Designing a minibinder for an AsnC family transcriptional regulator

The target is an AsnC family transcriptional regulator from Phyllobacteriaceae, or possibly one domain of it.

Target sequence: MRPVFVQLRCEPGKTYEVAEELYRREIASELYSTSGDYDLLMKVYVDDGIDIGKFVNENIANVAGIRRSLTTLTFKAF

Starting binder sequence: GLRLIFPVGADLLTVTIEIDDDGRVSVDVELDGDDEAIDPDEFRAELLRHFAEPVATLSMDEQAEAGRDLVMDYLRRAREAAQ

A model of the two together, with the target as the first chain:
């Protein structure tokens, strides 16, 4: 199981609704409101054998109100 | 989209891979630092050549593995050329 970071750009006026749905789904370890090009930053733990792109599409990106997403993987943990 | 972040000494090398609605692949390479051995524009062109084939056949994990391998190979070659 490894951490994955997903940034979300929401439709105007929809950020709270998206955040509420993500909380309801209980998949985010951490969820933050952010400024800049994205509206939300989410940390989620994903099992090592799981296709991360499929996980994001099936559990996160299908939430109404999301315009686009960016998934970040880090390689600093030696 | 997919973003990969690699620490390189005191610098950070960020590779971002996106596929638009038309299936076109874009790659961005950003170096946060001043490592003279790394030329982000040169590496971006190399990455794009490797990902010019349909990226839809690769899972996100496969894209990440390929990207990591290409970064490690590029860093090795860049360091040797700088000596």

All structures and binding effects described here are computed predictions, not measurements.

How would the binder mutation Leu2→Glu change the interaction with the target? Prediction: it would weaken it greatly. Leu2, in the binder's first strand, packs against target Leu73, whereas the glutamate variant has no reliable docked position. A charged group is probably a poor partner for that nonpolar side chain. The starting design remains the incumbent, the best design so far, on which each trial builds.

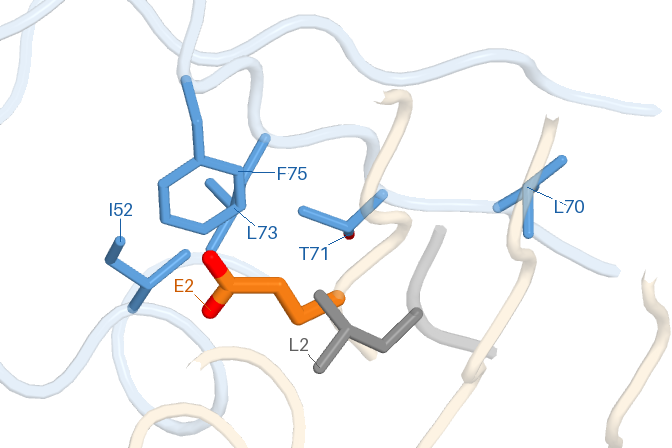
Leu2→Glu, laid onto the earlier design's pose near target Leu73, with the old side chain gray, the new one orange and target residues blue. The close-ups each come from a single predicted structure, whose polar contacts are dashed; only those that persist from model to model count as bonds in the text.

Does binding survive Arg3→Ser with Leu4→Phe intact? Prediction: no, it weakens sharply. In the first strand, Arg3 hydrogen-bonds to target Gln7 and Thr72, lies against Leu70 and Thr72, and pairs its backbone with the target's Thr71 and Leu73. Binder Leu4 rests on target Leu73 and Phe75. The variant cannot be placed with confidence, and either serine's short reach or phenylalanine's bulk could be responsible. Both are dropped.

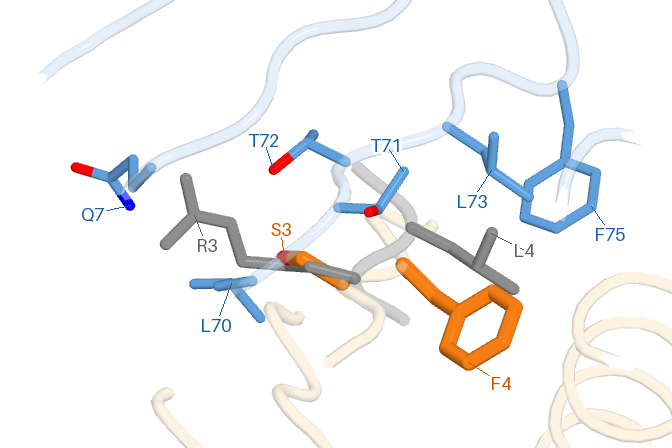
Arg3→Ser and Leu4→Phe beside target Gln7, Leu70, Thr72, Leu73 and Phe75.

Is the Ile5→Leu variant a stronger binder? Prediction: no, it binds about as well. Either residue pairs the first strand's backbone with target Leu73 and Phe75 and packs on Thr72. Leucine also reaches target Thr74, to no apparent benefit, so the incumbent stays.

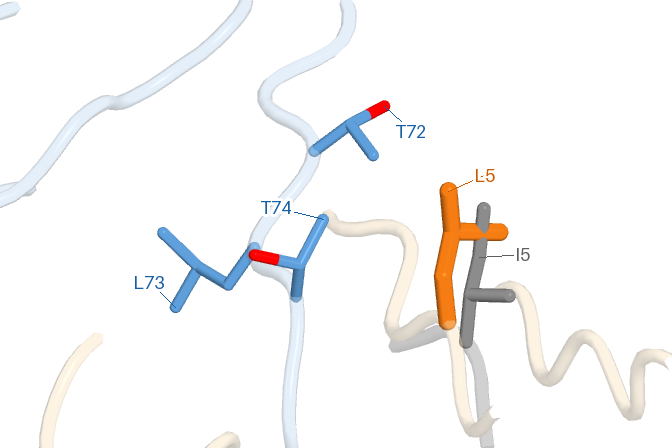
Ile5→Leu beside target Thr72, Leu73 and Thr74.

How would you characterise the impact of Arg3→Phe on the bound state? Prediction: it is strongly destabilised. No convincing bound arrangement emerges, and arginine stays. A rigid phenyl ring cannot supply arginine's side-chain hydrogen bonds to target Gln7 and Thr72, and may fit this partly polar surface badly.

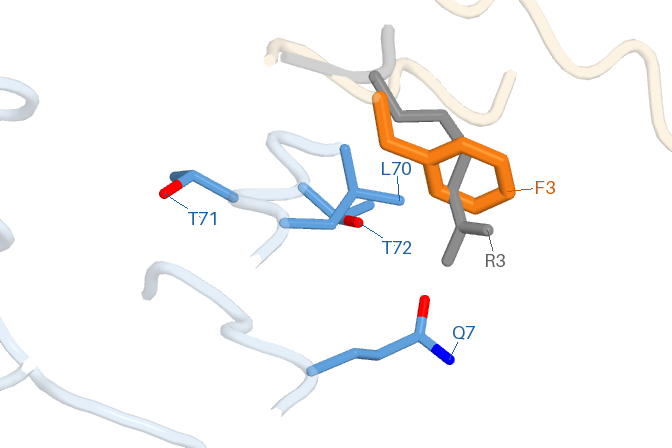
Arg3→Phe beside target Gln7, Leu70, Thr71 and Thr72.

How would Leu4→Ile with Glu18→Lys change the interaction? Prediction: the pair would weaken it. Isoleucine reshapes the side chain that meets target Leu73 and Phe75, while lysine reverses the charge of a second-strand residue that only grazes target Leu70. The variant's docking is uncertain and the two effects cannot be separated. Neither mutation is kept.

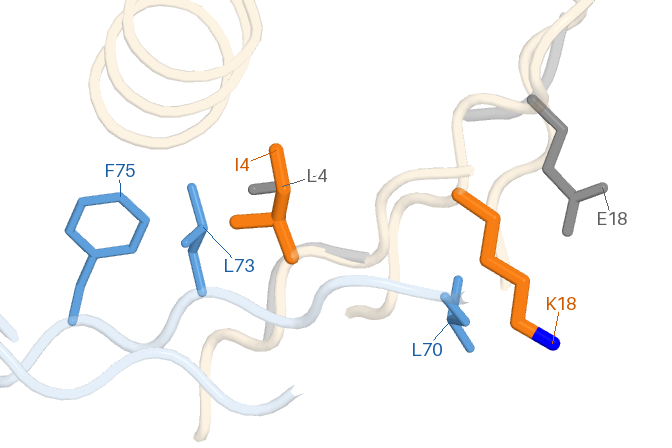
Leu4→Ile and Glu18→Lys near target Leu70, Leu73 and Phe75.

Does binding come through Leu2→Val with Arg68→Asp intact? Prediction: no, it is much weaker. Valine shortens the side chain lying on target Leu73. Arg68, in the binder's third helix, packs on target Phe75, and a short, negative aspartate seems ill suited to covering that ring. Either change could account for the lack of a dependable pose, and the incumbent stands.

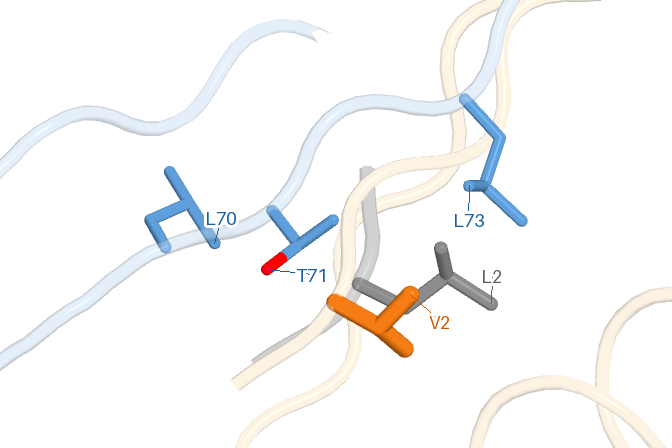
Leu2→Val near target Leu70, Thr71 and Leu73.

Is the Ile5→Val variant a stronger binder? Prediction: yes, stronger. The backbone hydrogen bonds to target Leu73 and Phe75 persist, while side-chain packing moves from Thr72 to Thr74. Leucine also touched Thr74 without helping, so that contact alone is an unlikely explanation. Perhaps a smaller side chain that still favors a strand fits more comfortably. This variant becomes the incumbent.

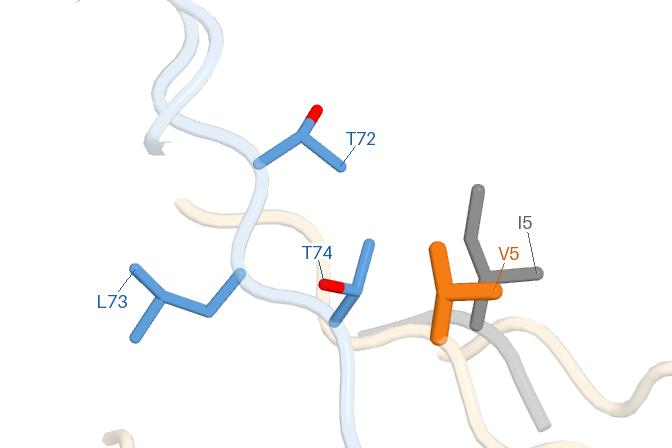
Ile5→Val beside target Thr72, Leu73 and Thr74.

What does Leu4→Pro do to the bound state? Prediction: it destabilises it severely. Leucine's packing on target Leu73 and Phe75 gives way to a complex with no well-defined pose. Proline lacks a backbone NH and bends strands, so it probably disrupts the pairing of its neighbors too. Leu4 is retained.

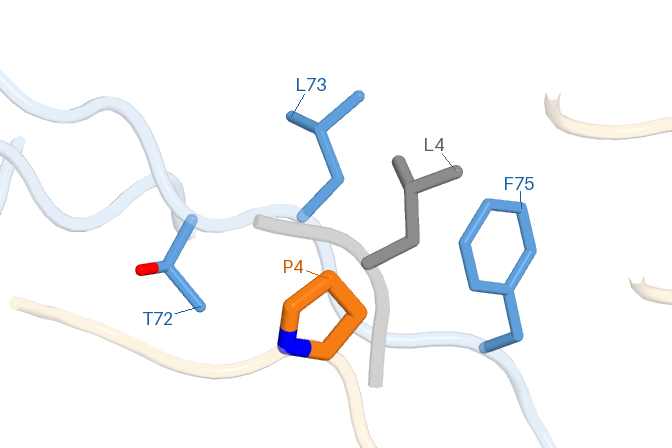
Leu4→Pro, laid onto the earlier design's pose near target Thr72, Leu73 and Phe75.

How would Pro7→Asp change the interaction with the target? Prediction: it would strengthen it. At the end of the binder's first strand, proline packs against target Lys76 and Ala77. Aspartate instead makes backbone hydrogen bonds with target Phe75 and Ala77, extending the strand pairing. The gain may owe more to freeing a backbone NH than to adding a charge. Asp7 joins the incumbent.

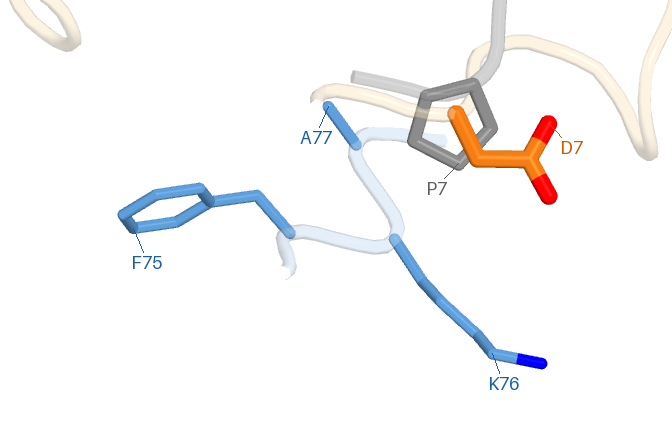
Pro7→Asp beside target Phe75, Lys76 and Ala77.

Does binding survive Met60→Asn intact? Prediction: no, it weakens greatly. From the third helix, Met60 packs on target Gly53 and Thr71, whereas asparagine only brushes Ile52 and Gly53. Binder Asp61 also loses its contacts with target Asp51 and Ile52, although binder Ala64 now meets target Phe75. A short polar side chain probably cannot fill the space beside glycine as methionine does, and Met60 stays.

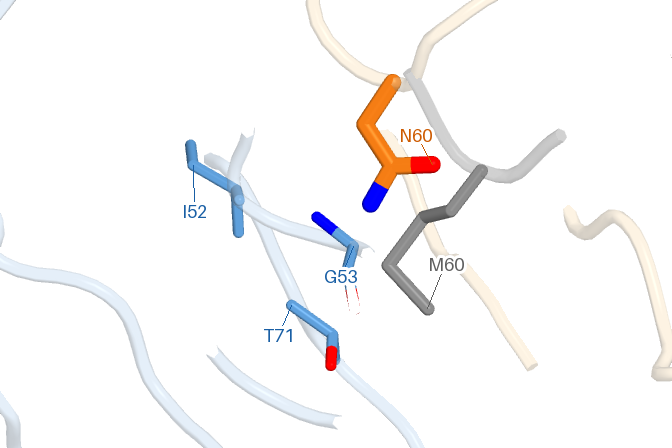
Met60→Asn beside target Ile52, Gly53 and Thr71.

Is the Arg3→Asn variant a stronger binder? Prediction: no, it is a weaker one. Asparagine preserves the packing on target Leu70 and Thr72 and the backbone pairing with Thr71 and Leu73. It even makes a hydrogen bond to Thr72 that arginine lacks in the incumbent. The contacts do not explain the loss, though asparagine's low preference for strands may contribute. Arginine is kept.

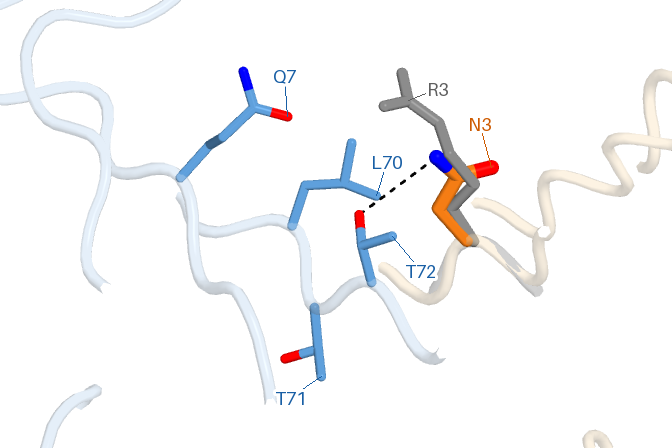
Arg3→Asn beside target Gln7, Leu70, Thr71 and Thr72.

How would you characterise the impact of Phe6→Trp with Met72→Leu on the bound state? Prediction: it is destabilised. Tryptophan in the first strand packs on target Phe75, as phenylalanine does. In the third helix, leucine gives up methionine's contact with target Ala77. Either the lost reach or the larger ring could be the cost, and neither mutation goes forward.

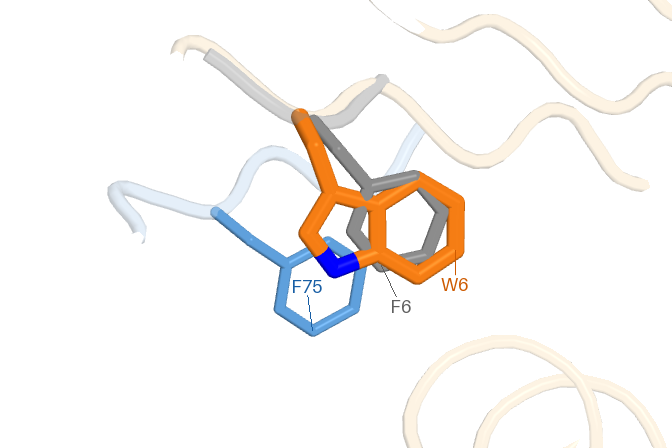
Phe6→Trp beside target Phe75.

How would Asp61→Asn change the interaction? Prediction: it would strengthen it. In the incumbent, this third-helix aspartate hydrogen-bonds to the backbone of target Ile52 but sits against Asp51, another negative residue. Asparagine keeps that bond, adds one to the backbone of target Ile50 and packs on Ile52. A neutral amide likely helps by removing the repulsion and supplying a hydrogen-bond donor. Asn61 is adopted.

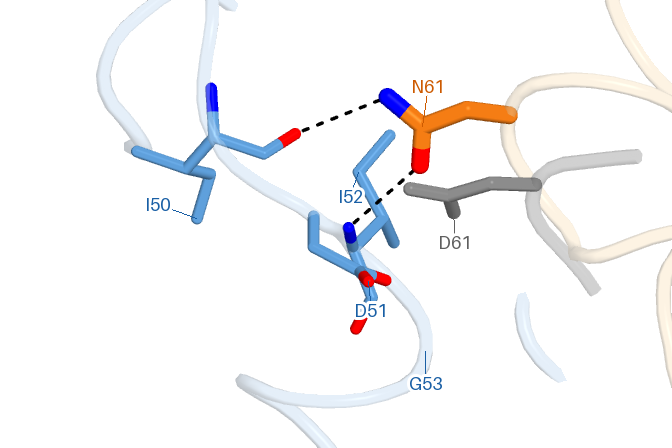
Asp61→Asn beside target Ile50, Asp51, Ile52 and Gly53.

Does binding survive Leu12→Ile with Ile38→Val intact? Prediction: yes, and it improves. Position 12 lies in the binder's second strand and position 38 in a loop, and neither has a lasting contact with the target before or after. Elsewhere, binder Phe6 gains packing on target Phe78, which suggests an indirect adjustment of the fold. Both mutations enter the incumbent, with their separate contributions unknown.

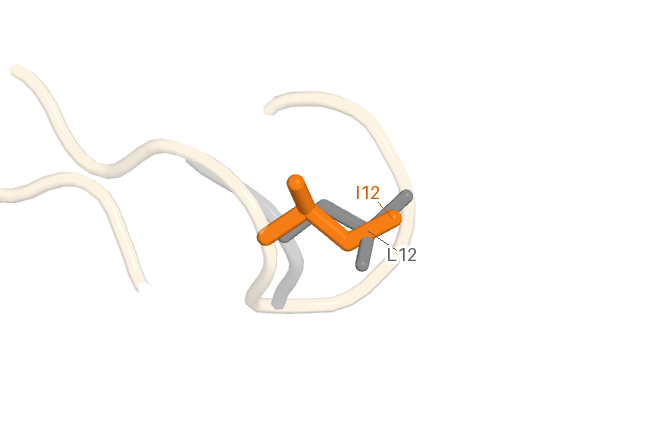
Leu12→Ile, with no target residue near enough to be drawn.

Is the Val71→Leu variant a stronger binder? Prediction: no, it is far weaker. Valine, in the third helix, has no persistent target contact. Leucine reaches target Phe78, but binder Arg68 loses its packing on target Phe75. The extra bulk may shift the helix, costing more than the new contact brings, so valine remains.

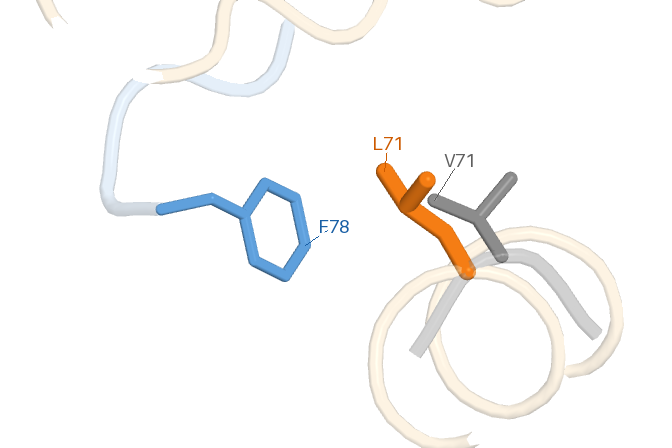
Val71→Leu beside target Phe78.

What is the impact of Ile17→Ala on the bound state? Prediction: it is destabilised. Neither side chain at this second-strand position steadily touches the target, yet binder Arg68 again comes off target Phe75. Isoleucine may support the internal packing that positions the third helix. The incumbent is unchanged.

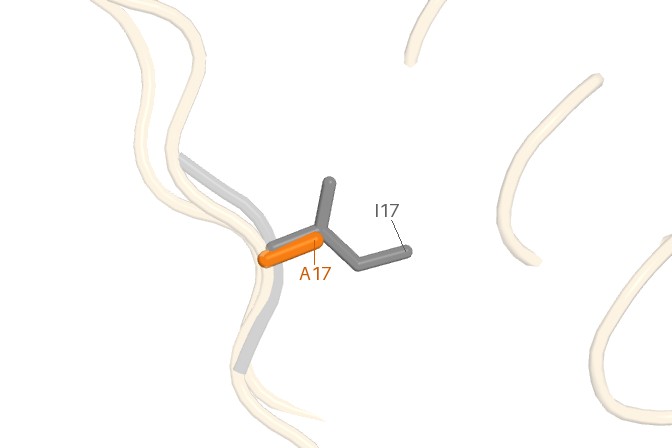
Ile17→Ala, with no target residue near enough to be drawn.

How would Leu2→Ile with Met60→Asn change the interaction? Prediction: the pair would weaken it greatly. In the incumbent, both Leu2 and Met60 pack on target Thr71, and neither replacement does, though isoleucine keeps target Leu73 and asparagine keeps Gly53. Binder Asn61 also stops packing on target Ile52, while binder Val5 gains Thr74. Met60→Asn alone caused a large predicted loss earlier and may suffice here, leaving isoleucine's effect unclear. Both are discarded.

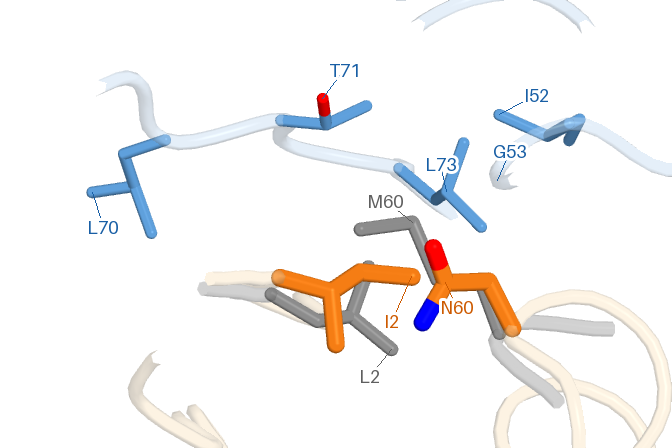
Leu2→Ile and Met60→Asn near target Ile52, Gly53, Thr71 and Leu73.

Does binding survive Ala10→Glu intact? Prediction: yes, it is about the same. This binder loop position makes no consistent target contact as either residue, so the added charge apparently finds no stable partner. The incumbent keeps alanine.

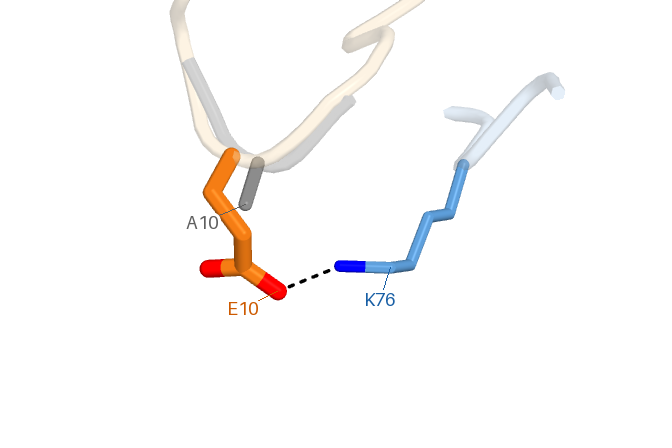
Ala10→Glu near target Lys76.

The best design overall carries Ile5→Val, Pro7→Asp, Leu12→Ile, Ile38→Val and Asp61→Asn. It is predicted to bind far better than the starting design, and its interface is modelled with confidence.

Final binder sequence: GLRLVFDVGADILTVTIEIDDDGRVSVDVELDGDDEAVDPDEFRAELLRHFAEPVATLSMNEQAEAGRDLVMDYLRRAREAAQ

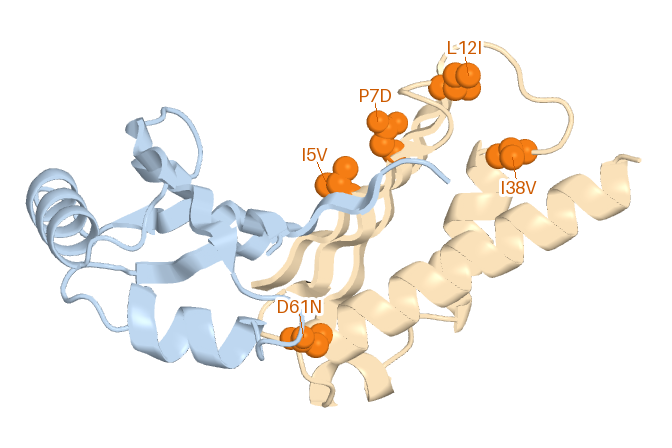
The whole final complex, with the target pale blue, the binder pale orange and side chains that differ from the start as orange spheres.

For this target, the predictions favor a binder strand whose backbone pairs along target Ser69 to Ala77, through binder Gly1, Arg3, Val5 and Asp7. One face should be hydrophobic, with binder Leu2, Leu4 and Phe6 covering target Thr71, Leu73, Phe75 and Phe78. On the other face they favor a long arginine at position 3, reaching target Gln7, Leu70 and Thr72, and a compact valine at position 5.

They also favor a supporting helix with long side chains: binder Met60 on target Gly53 and Thr71, Arg68 on Phe75, and Met72 on Phe78, although the last two were only changed alongside other mutations. Binder position 61 does better with a neutral amide that bonds to the backbone of target Ile50 and Ile52.

The predictions disfavor proline in the pairing strand, glutamate at binder position 2, a short polar residue at 60, and negative charge beside target Asp51. Behind the interface they disfavor shrinking binder Ile17 or enlarging Val71, and an added contact is no guarantee of better predicted binding.